Mutating a nanobody against the carboxyltransferase MadC

The target was MadC, the malonyl-S-ACP:biotin-protein carboxyltransferase of Malonomonas rubra.

Target sequence: AKWTELQDKSFLEATARERAVGIVDEGTFTEFCGPFDKIYSPHLPLMGEAIEYDDGLVAGVGKIGKKPIFVISQEGRFIGGSIGEVSGAKMVKTIQLASDLYEEMVSEKPDLPEEMRPAVVISFETGGVRLHEANAGLLAHAEVMDQIQNCRGRVPIISLIGSRVGCFGGMGFVAAATDVIIMSQFGRLGLTGPEVIEQEMGKDEFDASDRALVYRTTGGKHKYIIGDCNYLAADSIRSFRETTTAVLQKPMEEIETFRRIGSMEKIKEQIELVKLSVSLKPKDSMDVWAHAGNENPESLINMTLDEFLAQAKRLKA

The binder was a 124-residue nanobody, with this starting sequence: EVQLVESGGGVVQPGRSLRLSCAASGFTFSSYYMHWVRQAPGKGLEWIGYIYHSGRTFYNPSLKSLVTISRDDSTNTLYLQMNSLRAEDTAIYYCAKGTPLYEALTKGLSFDYWGKGTLVTVSS

Folding the sequences together gives this model.
């Protein structure tokens, strides 16, 4: 489909490739190690020998304006978006290439303009690790987290969650570790918060095991109100692209303030939000929304995105 | 103008080691990743590997255990250490200046500037 037609396509229903191509500027997307690159890939020397085929994960680079955008886009229609050895390696190496490009650019120009700073965009669609490659998939999660940490302060990483499968399993922790999370109301984000907080703070400060049930509410409106995501977008590639573009126009130091994990102060804030949410003993998300200050929380369910963003009150620690 | 001058080649016995050098001038050496490439008699070019300004290296998998690339930004010099040389390592060895990484990622690997090469002959 033409790039302009992709802009109106539902993000929920799009393929991983359509999401990747549509997020960056028209004609700028170069896919790494696609389905037909097995024998000759112009990227193989840069990606490494192990990344010889697609494995259900679209990776590449494009641009938004002058900014290089490294895109990682999971395909839930391929083995549920599960992470295997090859797809894990593609993800790790793509993030590594973004930091490599940043290093090259600043070595040439130490005062690199923000408009030229490389960024990573990850469109999640996964239920977790691939069963028959589980060890490789778990190793890939650790390696991805290492690369995210390596990018902090240098290369912003934006999570997009609006796909049909959602973002579940260990990839919920990965998304929480990125700088900014953009969801649609149809996006589903699984495990974030308590187990990541427990890892950072130690079990004695917070036992997340039973209270994780509160965080099983996965939808974008709820996640926005409790602060697990930073932005909501409408269910279109255009809306995710516009929101991503707006975020990436901000200076890196402002982008870092959105990160859910990465400072003791943010961790304490999340713990207080979790404690608050649990103390309400809520039957569903409506009780939490009411506590955030929304006098008629049921009305938020049917609001348009613009109405919701203008009226919804977010939970404060 | 960009200049790359390889040195250190010559005749060497199998099993020995050899270190090649590449003196660079005419550009900001520390800003660019650099390549080593070789061409055996009667064969096409074979990419050996590259090194980023940070020191991180990537190698042709078939050669990974045999070579080490390093750089010294204070002397604008690129190095190739080759160990346990075999007759099949006989080739002209070139250093090359890489294009900017974004261009390489979008258009494929390209070498804007090459040295004239240094011949390594592995012979008993």
């Amino acid at each position: 489909a033409k790039w302009t037609e992709l802009q109106d396509k539902s993000f929920l229903e799009a393929t991983a490739r359509e999401r990747a191509v549509g997020i960056v500027d028209e004609g700028t997307f170069t896919e790494f190690c696609g389905p037909f690159d097995k024998i000759y890939s112009p990227h193989l020397p840069l990606m490494g020998e192990a990344i010889e085929y697609d494995d259900g994960l679209v990776a590449g680079v494009g641009k938004i304006g002058k900014k290089p955008i490294f895109v990682i886009s999971q395909e839930g229609r391929f083995i549920g978006g599960s992470i295997g050895e090859v797809s894990g390696a593609k993800m790790v190496k793509t993030i590594q290439l973004a930091s490599d490009l940043y290093e090259e650019m600043v070595s040439e120009k130490p005062d690199l303009p923000e408009e030229m700073r490389p960024a990573v965009v990850i469109s999640f669609e996964t239920g977790g690790v691939r069963l028959h490659e589980a060890n490789a998939g778990l190793l890939a999660h650790a390696e991805v987290m290492d690369q995210i940490q390596n990018c902090r302060g240098r290369v912003p990483i934006i999570s997009l969650i609006g796909s049909r499968v959602g973002c579940f399993g260990g990839m919920g922790f990965v998304a929480a570790a990125t700088d900014v999370i953009i969801m649609s109301q149809f996006g589903r984000l699984g495990l974030t918060g308590p187990e990541v907080i427990e890892q950072e703070m130690g079990k004695d400060e917070f036992d997340a095991s039973d209270r994780a049930l509160v965080y099983r509410t996965t939808g974008g409106k709820h996640k926005y109100i409790i602060g697990d995501c930073n932005y909501l977008a409408a269910d279109s590639i255009r809306s995710f692209r516009e929101t991503t573009t707006a975020v990436l126009q901000k200076p890196m130091e402002e982008i870092e303030t959105f990160r859910r994990i990465g400072s003791m102060e943010k961790i304490k804030e999340q713990i207080e939000l979790v404690k608050l949410s649990v103390s309400l003993k809520p039957k569903d998300s409506m009780d939490v929304w009411a506590h955030a200050g929304n006098e008629n929380p049921e009305s938020l369910i049917n609001m348009t995105l613009d109405e919701f963003l203008a009226q919804a009150k977010r939970l404060k620690a | 103008e960009v200049q790359l001058v390889e040195s250190g080649g010559g005749v060497v016995q199998p099993g020995r080691s050899l270190r090649l050098s590449c003196a660079a001038s005419g550009f900001t050496f520390s800003s660019y990743y650099m390549h080593w490439v070789r061409q055996a008699p009667g064969k096409g070019l074979e990419w050996i590997g590259y090194i980023y300004h940070s020191g991180r290296t990537f190698y042709n998998p078939s050669l990974k255990s045999l070579v080490t690339i390093s750089r010294d930004d204070s002397t604008n010099t690129l190095y190739l250490q080759m160990n346990s040389l075999r007759a099949e390592d006989t080739a002209i060895y070139y250093c090359a200046k890489g294009t900017p990484l974004y261009e390489a990622l979008t258009k494929g690997l390209s070498f804007d500037y090459w040295g004239k090469g240094t011949l390594v002959t592995v012979s008993s």

The site on MadC combined a loop around P45 and L46, a strand surface around V61, and a helical face carrying the acidic D100, E103, E104 and E108. Numbering is sequential along each chain and follows no antibody scheme. All structures and binding outcomes here were predicted from modelled interfaces, and none was measured. Each mutant was compared with the parent sequence, meaning the best design up to that point.

1. The first mutant combined T106Q with L109R, and its predicted affinity fell far below that of the starting sequence. Binder T106 had grazed target T30 and V61, while binder L109 had rested on target P45 and L46. With both CDR3 positions changed to long polar side chains, the nanobody could not be placed reliably, so there were no trustworthy new contacts to explain the loss.

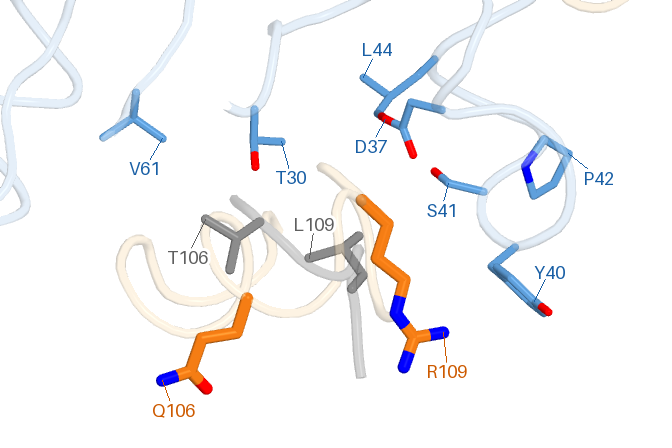
T106Q and L109R near target T30, P42, L44 and V61, with old side chains in gray, new ones in orange and target residues in blue. Throughout, dashed lines are the polar contacts of just the one model drawn; a bond that most other predictions lack is treated as absent in the text.

2. By the model's reckoning, the mutant with T28I and L109R was a stronger binder than the parent sequence. In CDR1, T28 had made no lasting contact, whereas isoleucine lay against target E108. Binder R109 gave up the leucine's packing on target P45 and L46. Elsewhere, binder S31 gained a hydrogen bond to target S107, and binder Y32 and Y33 settled against target E104 and L46, respectively. Better seating of CDR1 may have outweighed the lost packing, though neither mutation was tested alone. Both were carried forward.

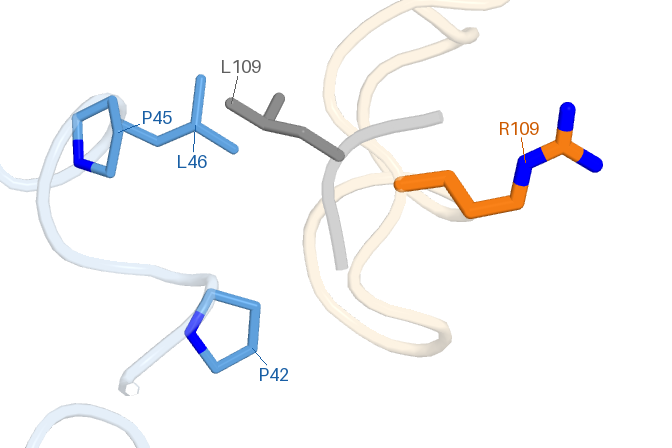
L109R beside target P42, P45 and L46.

3. Next came I28T with T106M, and predicted affinity worsened sharply. Binder position 28 lost its contact with target E108. Methionine lay against target V61, K63 and P68, where T106 had only brushed T30 and V61. The nanobody shifted, gaining some CDR3 contacts but losing those from its S31 and Y32 to target S107, E104 and E108. Extra bulk at 106 may have levered CDR1 off the helix.

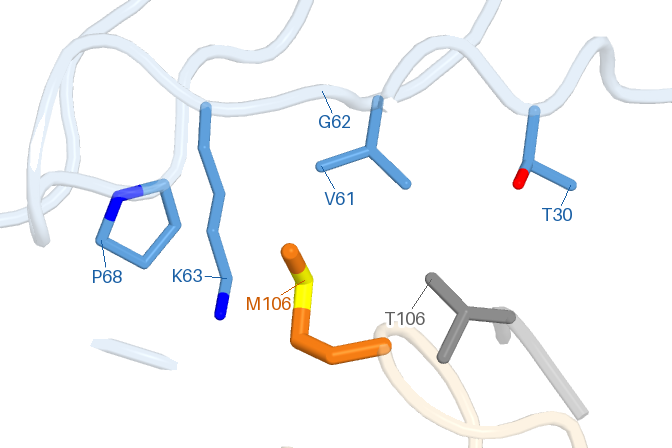
T106M beside target T30, V61, K63 and P68.

4. With I28T and G98A, predicted binding went down. Threonine again let go of target E108, and binder position 98 had no steady contact as glycine or alanine. Binder Y32 left target E104 and binder Y33 lost its hydrogen bond to target D100, while binder Y52 switched from the backbone of D100 to its side chain. This suggested a looser CDR1, to which either mutation could have contributed.

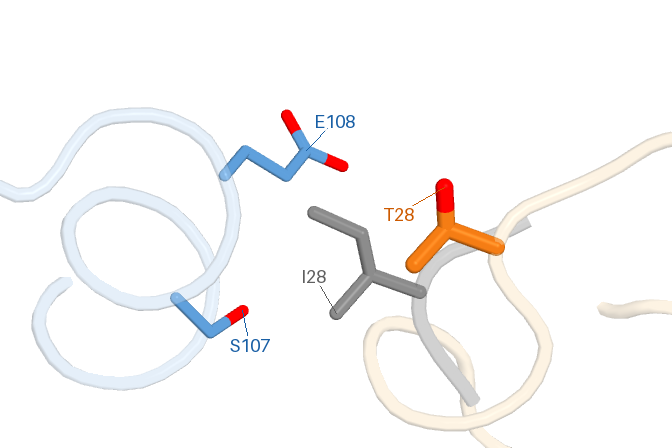
I28T beside target S107 and E108.

5. For I28T with Y102F, predicted affinity improved over the parent sequence. Binder T28 only skimmed target S107 and E108, in place of the isoleucine's packing. In CDR3, phenylalanine sat against the same target residues as tyrosine had: V61, K63, P68 and L101. That largely nonpolar patch appeared to need the ring more than the hydroxyl. Binder Y52 gained a hydrogen bond to target E103, and binder L101 lost contact with target L46, but these small changes did not clearly explain the gain. The parent sequence now differed from the start by Y102F and L109R.

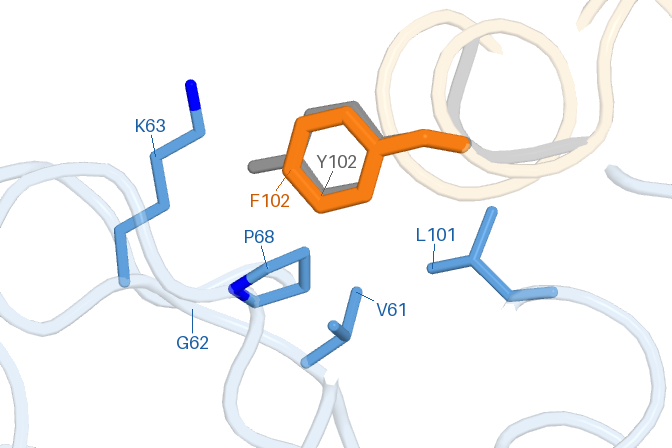
Y102F among target V61, K63, P68 and L101.

6. The model rated the mutant with H53Y and F102Y a far weaker binder than the parent sequence. Binder H53 had formed a hydrogen bond to target E103, and binder F102 had occupied the patch around target V61. No dependable pose emerged for the mutant. Because tyrosine had fitted at 102 before, the larger ring at 53 was the likelier cause.

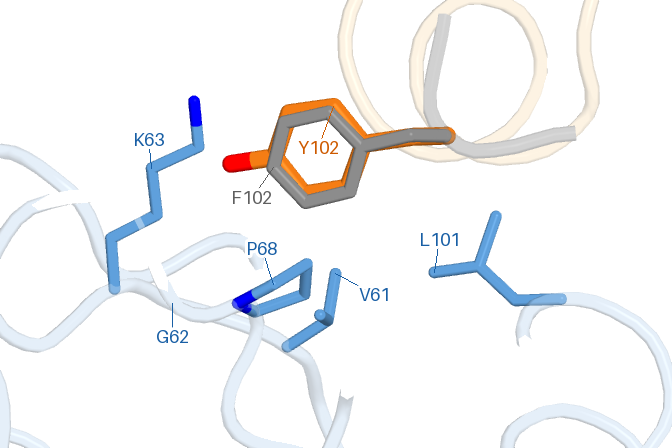
F102Y with target V61, K63, P68 and L101.

7. Y50E was then paired with T99N, and computed affinity worsened greatly. In the parent sequence, binder Y50 had no persistent target contact and binder T99 only just reached target E104. The mutant had no convincing placement, so the contacts left this result unexplained. Replacing an aromatic ring with a charge may have disturbed the support for the binding loops.

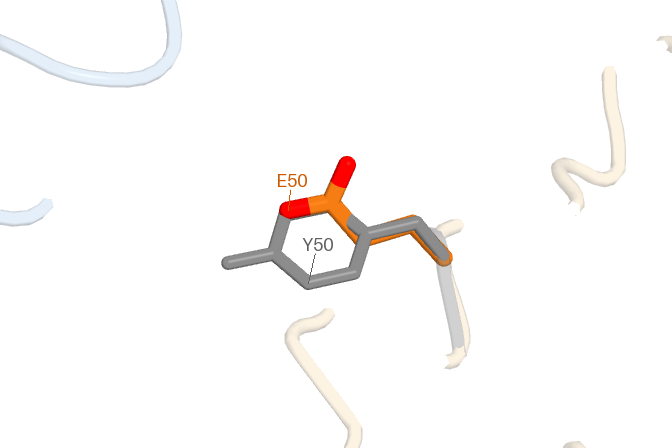
Y50E, with the old binder laid onto the new pose and no target residue near enough to draw.

8. On introducing H53K and F102Y, predicted binding dropped steeply. The parent sequence had offered the histidine's hydrogen bond to target E103 and the phenylalanine's packing around target V61, but the mutant's position was too uncertain to assign contacts. Lysine might seem a natural partner for an acidic helix, yet like tyrosine it fared badly. Histidine's compact shape perhaps mattered more than charge, although both replacements came with F102Y.

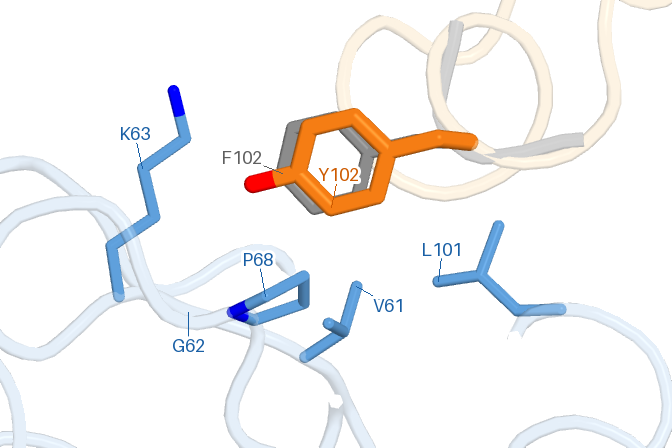
F102Y alongside target V61, G62, K63, P68 and L101.

9. For K97R with F102Y, modelled affinity was greatly diminished. Binder position 97 made no steady target contact before or after, and the ring at 102 kept its neighbours. Nevertheless, the nanobody moved. Its H53 gained packing on target E103, but its Y32 lost target E104 and E108, and its Y33 lost the bond to target D100. The bulkier arginine at the base of CDR3 may have displaced CDR1 indirectly.

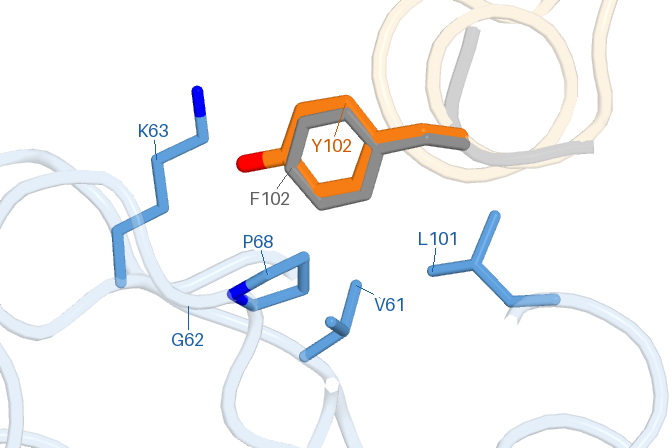
F102Y and the surrounding target residues V61, K63, P68 and L101.

10. The model judged the mutant with F58E and F102Y a slightly stronger binder than the parent sequence. In CDR2, F58 had leaned on target P45, whereas glutamate lay against target G48. Binder Y102 kept the phenylalanine's contacts. A polar side chain may have suited this edge of the loop, but no new salt bridge or hydrogen bond accounted for the small gain. Both mutations were kept, leaving F58E and L109R as the parent sequence's differences from the start.

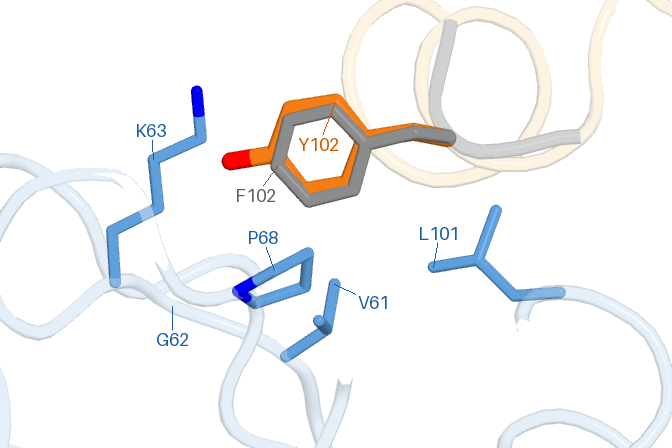
F102Y next to target V61, K63, P68 and L101.

11. The next mutant carried T28R, Y50N and E58W, and its predicted affinity worsened. Where binder T28 had barely reached the helix, arginine made a salt bridge with target E108 and a hydrogen bond to the backbone of target S107. Binder position 58 traded target G48 for K93. However, binder Y50 had by now been lying on target P45 and L46, with a hydrogen bond to the L46 backbone, and asparagine kept none of this. Losing that aromatic contact plausibly cost more than the new salt bridge returned.

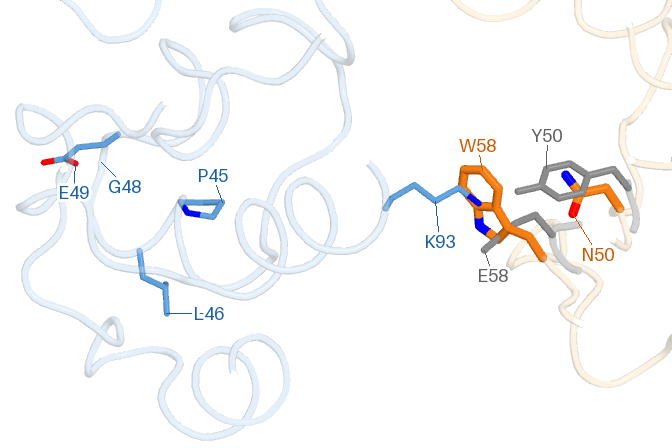
E58W and Y50N with target P45, L46, G48, E49 and K93.

12. With Y33H and E58F, expected binding went down a long way. Binder Y33 had linked two parts of the site, touching target L46 and hydrogen bonding to target D100, and the shorter histidine did neither. Binder F58 lost the glutamate's contact with target G48. The pose shifted, taking binder Y50 off target L46 and breaking the bond from binder Y52 to the target D100 backbone. The reach of the tyrosine at 33 was probably important.

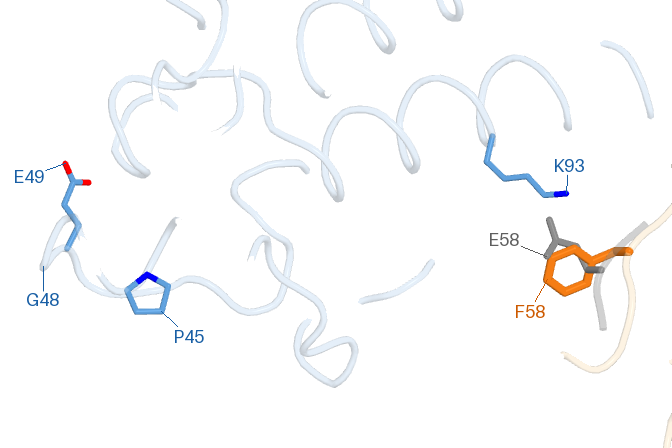
E58F near target P45, G48, E49 and K93.

13. For Y32F with E58F, predicted affinity fell far below that of the parent sequence. Binder Y32 had lain on target E104 and hydrogen bonded to target E108, while phenylalanine, lacking the hydroxyl, merely rested against E108. Binder F58 kept target G48 and added K93. Binder Y33 also lost its bond to target D100, and binder P61 left target E49. The hydroxyl at 32 may have held CDR1 in register, though its effect was not separated from that of E58F.

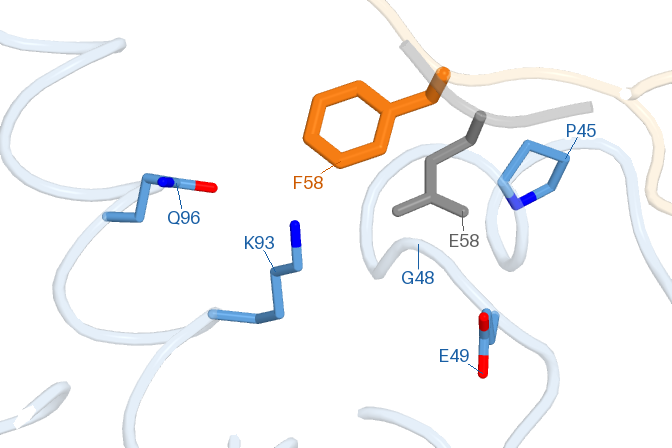
E58F with target P45, G48, E49, K93 and Q96.

14. By the model's estimate, the mutant with H35G and E58F was a much weaker binder. Binder H35 had made no lasting target contact, and binder E58 had touched target G48. The mutant found no reliable pose, so contacts could not explain the drop. Glycine may have removed internal support for the neighbouring loops.

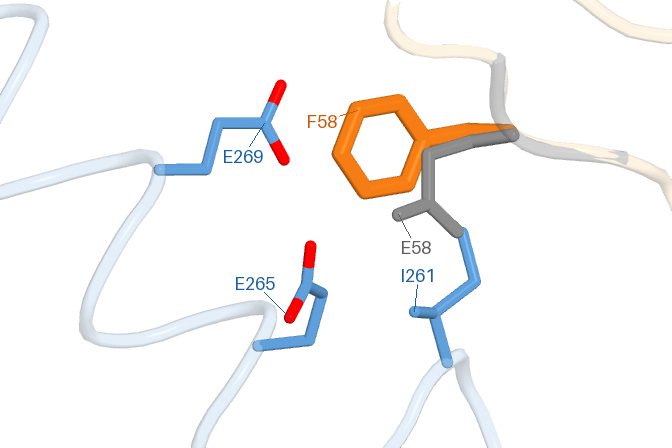
E58F, with the old binder laid onto the new pose and target I261, E265 and E269 drawn.

The best design overall was mutant 10, carrying F58E and L109R. Its predicted binding was far better than that of the start, with moderate confidence in the modelled interface.

Final sequence: EVQLVESGGGVVQPGRSLRLSCAASGFTFSSYYMHWVRQAPGKGLEWIGYIYHSGRTEYNPSLKSLVTISRDDSTNTLYLQMNSLRAEDTAIYYCAKGTPLYEALTKGRSFDYWGKGTLVTVSS

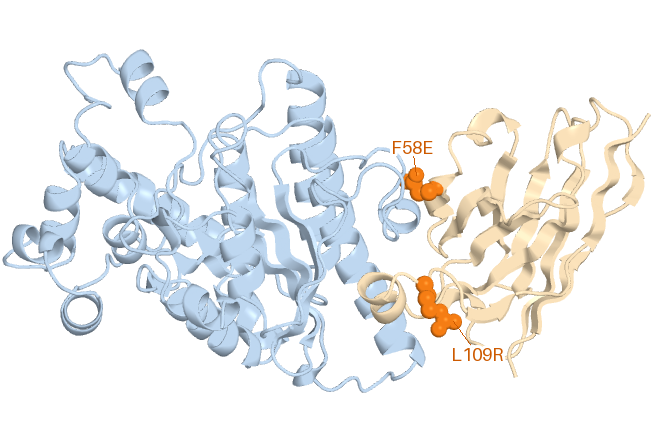
The final complex, with the target in pale blue, the binder in pale orange and the side chains changed by F58E and L109R as orange spheres.

Against the target's acidic helix, the predictions favored hydrogen bond donors with the reach to meet it. Binder Y32 bonded to target E108, binder Y33 to D100, and binder Y52 to E103 and the D100 backbone. Binder S31 added a bond to target S107, and binder R56 a salt bridge with D100. The target's P45 and L46 loop was covered by the binder's aromatic W47 and Y50, with binder E58 at its edge and binder K64 paired with target E49. The nonpolar surface took the binder's L101 and L105 and an aromatic ring at 102, either tyrosine or phenylalanine.

The predictions also favored keeping binder H53, a small residue at 106, and the possible supports H35, K97 and G98, although each was changed only alongside another mutation. They went against mutants that shortened the binder's tyrosines at 33 or 50 or removed the hydroxyl at 32. Extra packing or a new salt bridge did not compensate when those tyrosines lost their hold on the target.